Designing a minibinder against a Rhodococcus beta-sandwich protein

A tryptophan on a beta strand, flanked by hydrophobic and charged residues, marks this site on the Rhodococcus LtfC/p132/Gp6 beta-sandwich domain-containing protein. None of these binders has been made or assayed; all structures and outcomes are computed.

Target sequence: MSGYTPIVEPLILTRGADYVHRYNRHPNDPPFPDYTTAEIVITDGTEVGSPVIATWPALEVTADYIEFWVQSEQADLIDEGLTYQLYPHYPVEPPATDTLDFCWYEGQIERTPR

Starting binder: SEARYDFFVEVAREALSEEELSYLKPSFIYALLSQLPEEPSREAIRKLARKAYRYLARREARRNQ

Predicted complex (target, then binder):
Amino acid sequence: MSGYTPIVEPLILTRGADYVHRYNRHPNDPPFPDYTTAEIVITDGTEVGSPVIATWPALEVTADYIEFWVQSEQADLIDEGLTYQLYPHYPVEPPATDTLDFCWYEGQIERTPR
Amino acid sequence: SEARYDFFVEVAREALSEEELSYLKPSFIYALLSQLPEEPSREAIRKLARKAYRYLARREARRNQ
Repeated sequence: MSGYTPIVEPLILTRGADYVHRYNRHPNDPPFPDYTTAEIVITDGTEVGSPVIATWPALEVTADYIEFWVQSEQADLIDEGLTYQLYPHYPVEPPATDTLDFCWYEGQIERTPR
Repeated sequence: SEARYDFFVEVAREALSEEELSYLKPSFIYALLSQLPEEPSREAIRKLARKAYRYLARREARRNQ
């Protein structure tokens, strides 16, 4: 559950297209717990405190995957060369109210040729 | 907010039957709302609701094959 080193890969956008992507759990990893939430955070820079440009909540989180569907009107606003981080948030069993947070994926925003 | 959610559902019913609307779980609606302007037009909501239904229904059909 903890100790992830983020998977580094680009997040690929195409002008005029929705961003549709499913991040699949490796079969050897534990399933995502019930009530897990997730989001992609788009930042201008990789340092702590870098400005947040956008936050995209996941469409769906299941035991096996986290899925995003971001409308092109929002995805088109994101310039190539920005960075992203995908954060799942695992609920902790009561009485604790904290979540276990980690960065699963991170990388640069890249655009296909248009 | 709860008000934006209620408005989305109200307007989505203009474009979708109750059966079709049932594909849009509350969590999906909140994710979709984050992508609309602060005060979206009714047309924008109807368009997004229809688009979301088509996407989710197609996804469900593949799951059942």

Each design is compared with its parent, the best design so far. Mutated residues belong to the binder, and the partners they touch belong to the target.

What do A31G and S34R do in helix 3, where A31 grazes target P57, A58 and L59, and S34 rests on P57?

Prediction: Modelled affinity falls, and the binder cannot be placed reliably. Glycine may loosen the helix, or arginine may crowd P57.

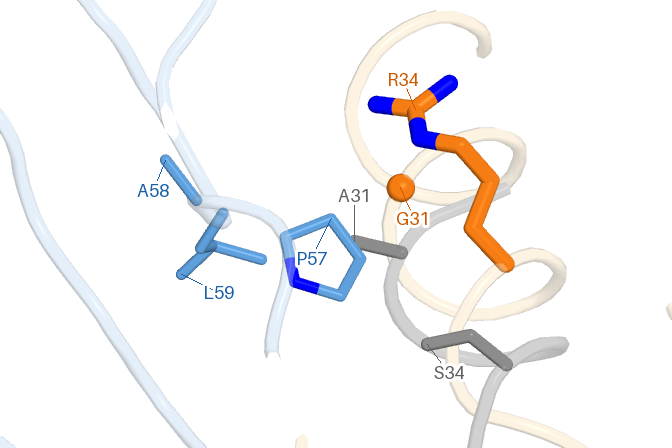
A31G and S34R near target P57, A58 and L59, with old side chains gray, new ones orange and target residues blue. These views use one predicted model apiece and draw its polar contacts as dashes; the discussion ignores those that don't recur across predictions.

Binder Q35 hydrogen-bonds to the backbone of W69 and Q71, while K51 in helix 4 touches both and pairs with D18. How do Q35S and K51W fare?

Prediction: The modelled interaction gets weaker, with no dependable pose. Serine may fall short of the backbone, and tryptophan cannot form a salt bridge.

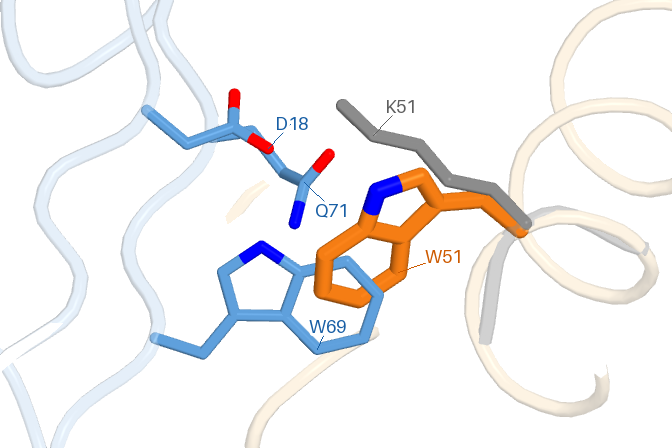
K51W overlaid on the parent's pose, beside target D18, W69 and Q71.

In helix 4, R59 forms salt bridges with E60 and E67 but lies near the target's positive R22. What follows from R59I?

Prediction: Computed affinity is lower, and the placement becomes uncertain. The salt bridges apparently outweigh any repulsion from R22.

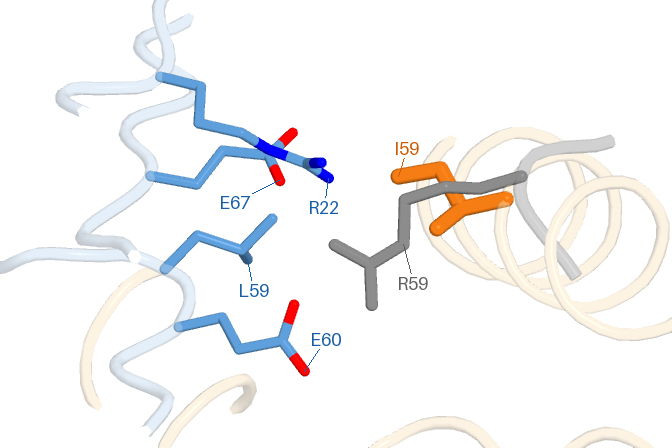
R59I among target R22, L59, E60 and E67.

What if Q35A and R59E replace the backbone-binding glutamine and that bridging arginine?

Prediction: The modelled interface deteriorates, leaving no clear pose. Alanine's side chain cannot hydrogen-bond, and glutamate probably repels target E60 and E67.

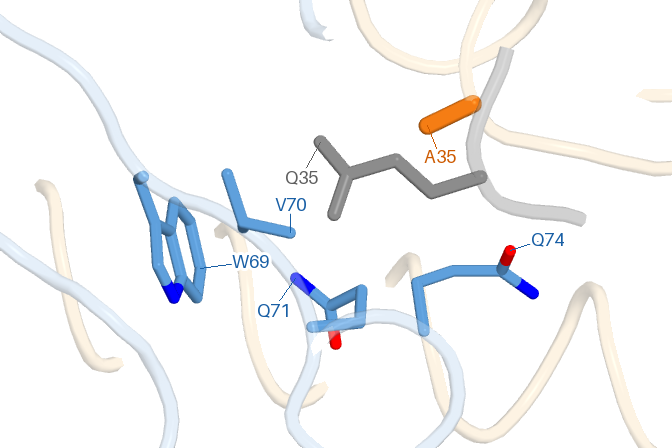
Q35A beside target W69, V70, Q71 and Q74.

Binder Y55 lies against V20 and W69 and hydrogen-bonds to E67, also a partner of R59. What comes of Y55N with R59W?

Prediction: Expected affinity falls, without a trustworthy pose. Reduced aromatic packing at 55 and lost charge at 59 could each contribute.

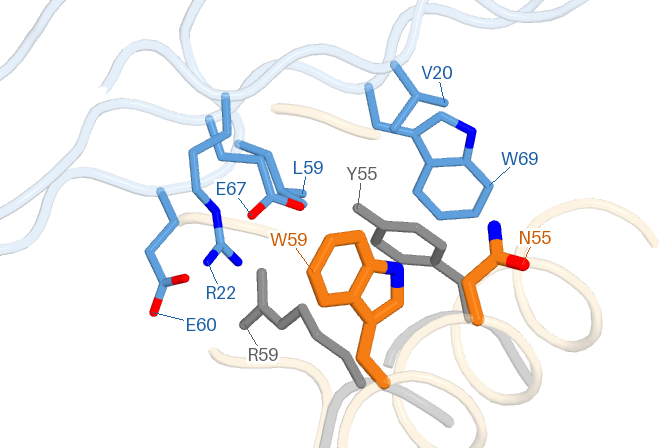
Y55N and R59W overlaid on the parent's pose, near target V20, E60, E67 and W69.

Near the end of helix 4, R63 only brushes E60 and Y65. What does R63W do?

Prediction: Modelled affinity rises, and this design becomes the parent. W63 lies against V20, H21 and R22, and binder R62 now reaches V20. The broad ring probably buries strand surface that arginine leaves open.

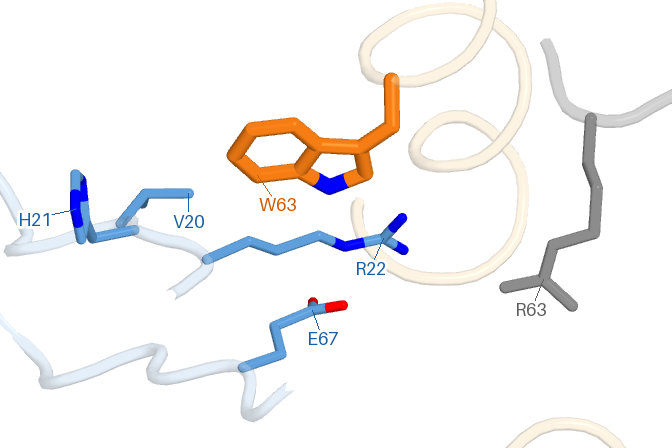
R63W near target V20, H21, R22 and E67, with the earlier binder overlaid on the new pose.

F28 in helix 3 contacts L59 and E60, while K51 meets D18, W69 and Q71. How do F28H and K51D fare?

Prediction: The modelled interface improves, and both mutations carry forward. H28 keeps L59 and hydrogen-bonds to E60; D51 gives up D18 but retains W69 and Q71. Elsewhere, binder K47 pairs with E73, L48 reaches W69 and Y55 reaches L59, while K25 loses its bridge to E60 and Q35 its packing against Q71. Better polar pairing may explain the gain, but neither mutation can be credited alone.

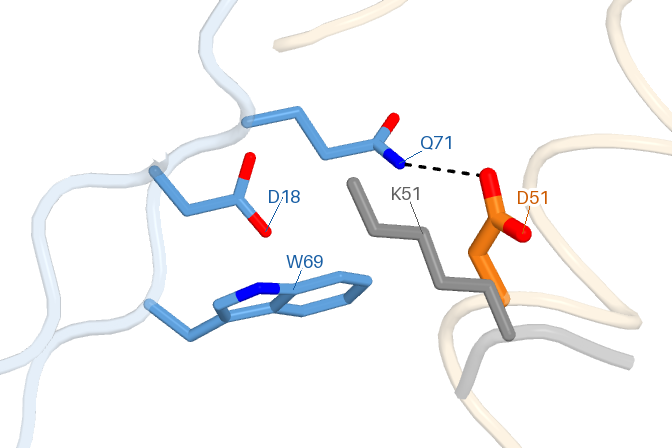
K51D beside target D18, W69 and Q71.

With S34 against P57 and D51 against W69 and Q71, what do S34M and D51S bring?

Prediction: Computed affinity falls. M34 keeps P57 and S51 keeps W69, but the hydrogen bond from 51 to Q71 disappears, as does binder L48's contact with W69. Serine may be too short to reach Q71.

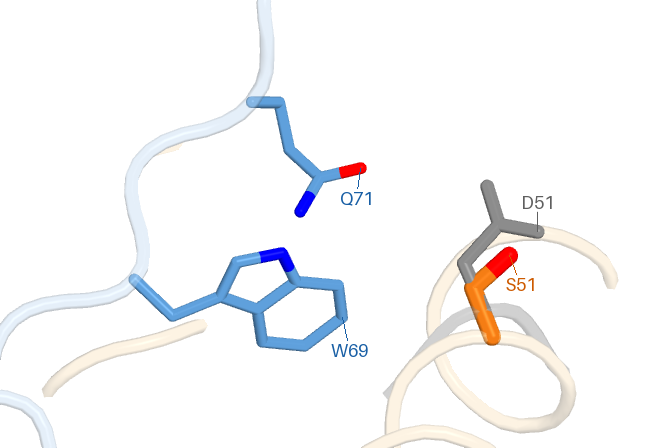
D51S beside target W69 and Q71.

What happens when H28W enlarges the ring that touches target L59 and hydrogen-bonds to E60?

Prediction: The modelled interaction gets much weaker. W28 still touches L59 but loses the hydrogen bond, although binder K25 regains its bridge to E60. A compact polar ring seems to suit this spot better.

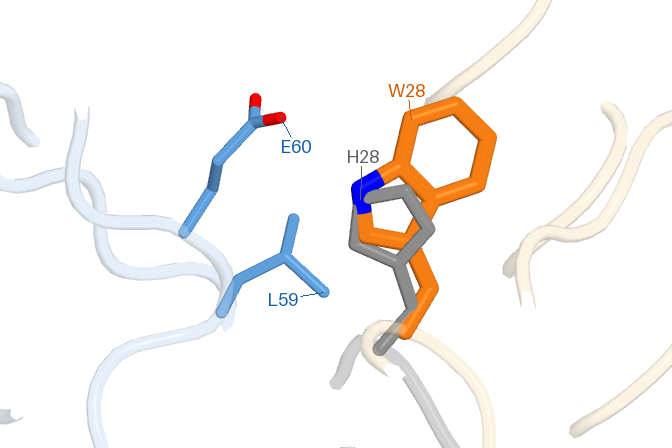
H28W beside target L59 and E60.

Q35 bonds to the target backbone, and D51 contacts W69 and Q71. What is the effect of Q35A with D51R?

Prediction: Expected affinity is far lower. R51 keeps both partners and pairs with E73, but A35 makes no lasting contact, binder K47 loses E73 and L48 leaves W69. The new bridge probably just replaces K47's, leaving the glutamine's loss uncompensated.

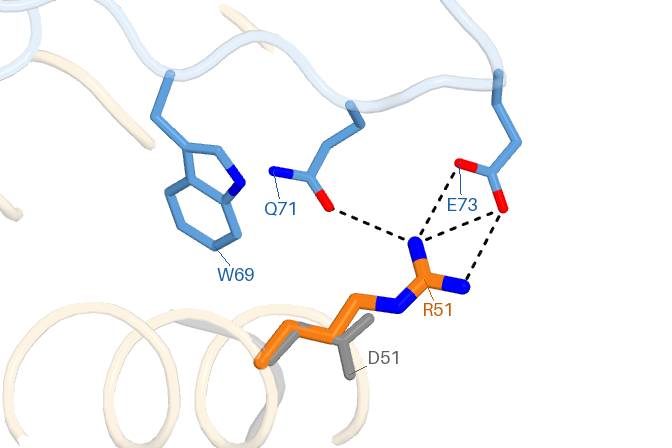
D51R near target W69, Q71 and E73.

Binder H28 and R59 both engage E60, and R59 also pairs with E67. Where do H28G and R59E lead?

Prediction: The modelled interface deteriorates sharply, and no reliable pose emerges. Glycine offers no side chain to E60, while glutamate would put negative charge beside both target acids.

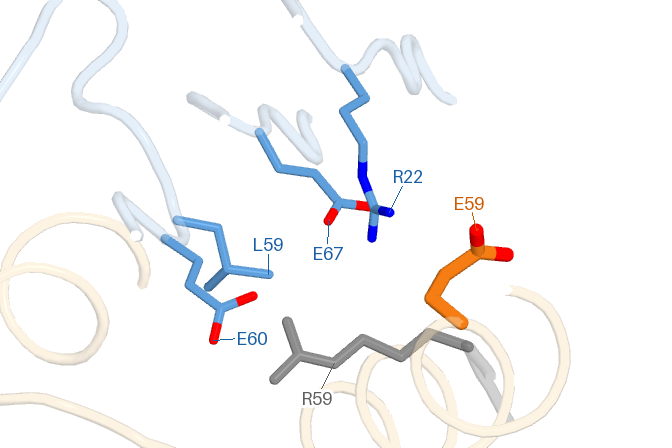
R59E among target R22, L59, E60 and E67.

What about D51N and L56Y in helix 4, where D51 meets W69 and Q71, and L56 skims L59?

Prediction: Computed affinity falls steeply. With the placement uncertain, contacts cannot explain why, though tyrosine's bulk or the lost charge might matter.

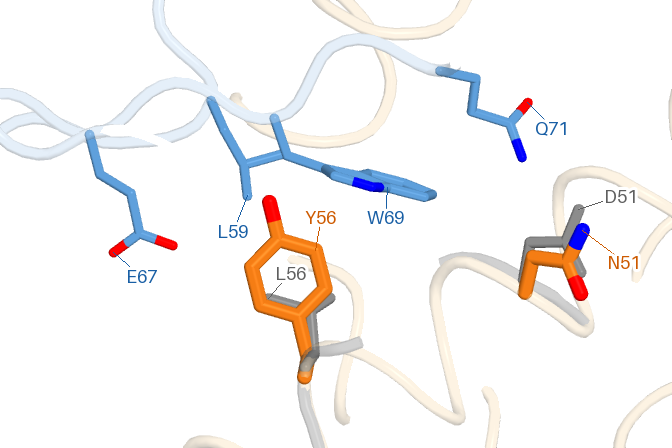
D51N and L56Y overlaid on the parent's pose, near target L59, E67, W69 and Q71.

D51 hydrogen-bonds to Q71, and W63 covers V20, H21 and R22. What if D51K and W63R restore the starting residues?

Prediction: The modelled interaction becomes far weaker. K51 regains D18, but binder K47 loses E73 and L48 loses W69. R63 bonds to E60 and Y65 while sitting near positive R22. These polar contacts seem a poor exchange for the lost packing.

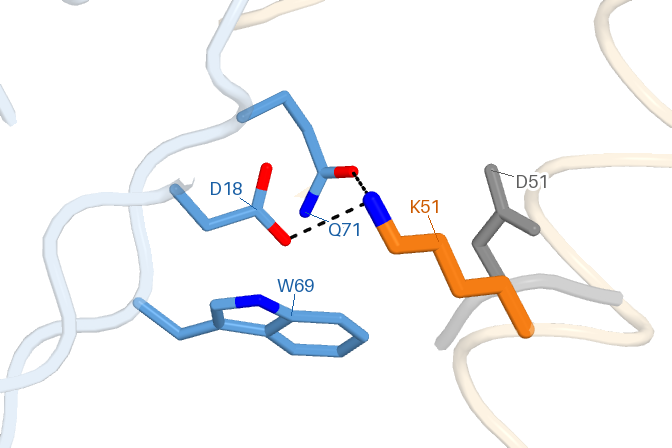
D51K beside target D18, W69 and Q71.

A31 now rests on target L59, while D51 touches W69 and Q71. How do A31L and D51A compare with the parent?

Prediction: Modelled affinity is much lower, with no settled pose. Leucine may overfill a tight space, and alanine cannot keep the side-chain bond to Q71.

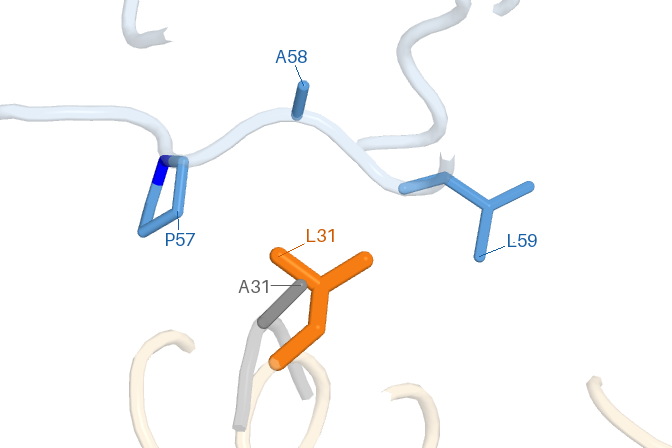
A31L near target P57, A58 and L59.

What does W63R do alone, replacing the ring over target V20, H21 and R22?

Prediction: Expected affinity falls sharply. R63 merely grazes Y65, and binder L48 loses W69, suggesting that the tryptophan helps seat helix 4 as a whole.

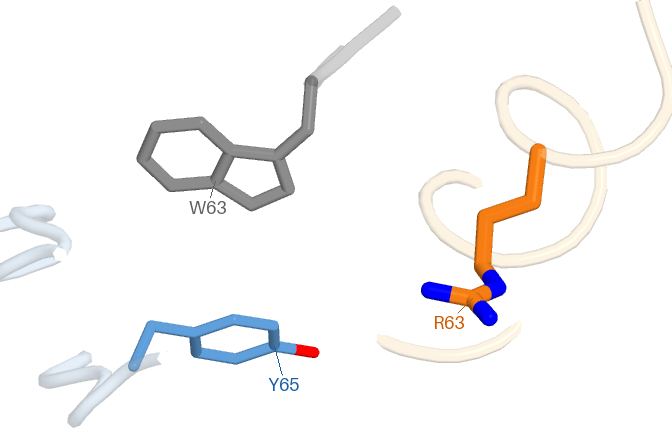
W63R near target Y65, with the earlier binder overlaid on the new pose.

L32 in helix 3 touches W69, and R62 in helix 4 touches V20. What results from L32V and R62Y?

Prediction: The modelled interaction gets stronger, making this design the parent. V32 and Y62 keep the same partners, so contacts alone do not explain the gain. Either side chain may fit its hydrophobic neighbour more snugly.

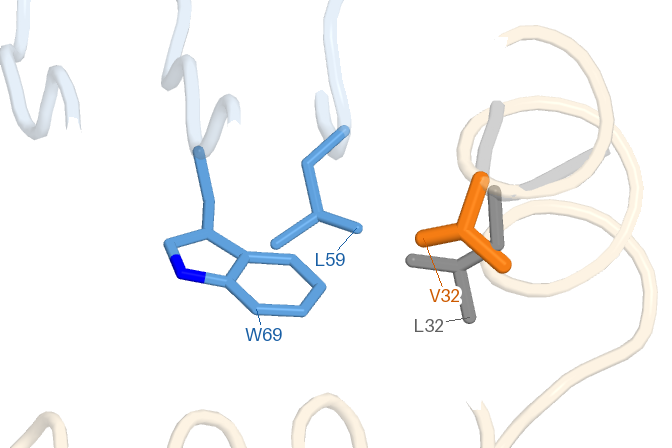
L32V beside target L59 and W69.

Y62 and W63 share target V20, and W63 also covers H21 and R22. How do Y62R and W63R fare?

Prediction: Computed affinity is lower. R62 finds no steady partner, while R63 hydrogen-bonds to Y65 but approaches R22. Lost aromatic packing and charge repulsion are plausible causes.

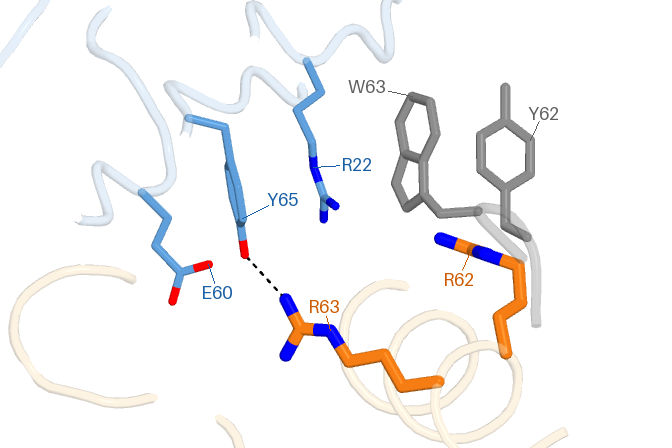
Y62R and W63R near target R22, E60 and Y65, with the earlier binder overlaid on the new pose.

What follows from A31E and R59L, given that A31 touches target L59 and binder R59 bridges E60 and E67?

Prediction: The modelled interface deteriorates greatly, and the binder has no convincing placement. Leucine cannot form the salt bridges, and glutamate probably sits poorly against a hydrophobic partner.

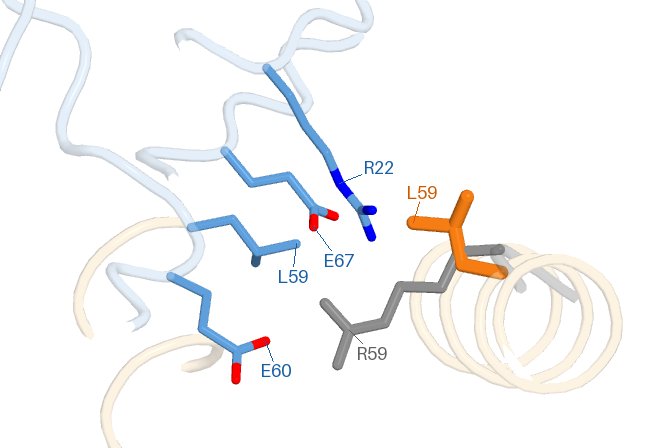
R59L overlaid on the parent's pose, among target R22, L59, E60 and E67.

The best design overall carries F28H, L32V, K51D, R62Y and R63W. Its predicted affinity is far higher than the starting binder's, and its interface is modelled with confidence.

Final binder: SEARYDFFVEVAREALSEEELSYLKPSHIYAVLSQLPEEPSREAIRKLARDAYRYLARREAYWNQ

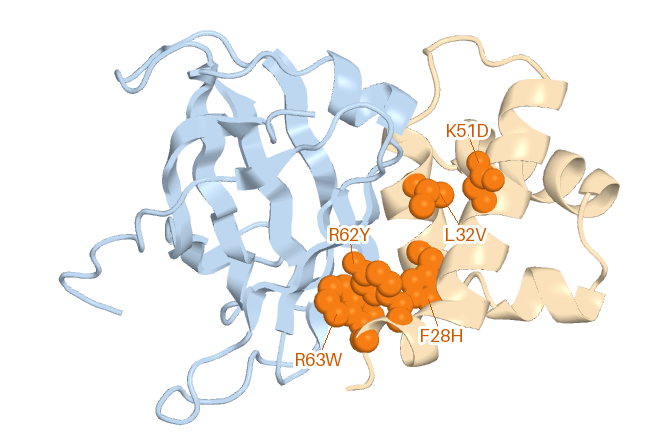
The final complex, with the target pale blue, the binder pale orange and mutated side chains as orange spheres.

The predictions favor a binder that surrounds target W69 with V32, L48, D51, A52 and Y55, and covers the V20 to R22 strand with tryptophan at 63. They also favor positive charge at 59 for target E60 and E67, and a compact hydrogen-bonding ring at 28. Glutamine at 35 for the target backbone, alanine at 31, aspartate at 51 for Q71 and tyrosine at 62 for V20 look suitable too, although their support comes only from paired mutations. The clearest choices to avoid, in these models, are removing the positive charge at 59, enlarging 28 to tryptophan and returning 63 to arginine.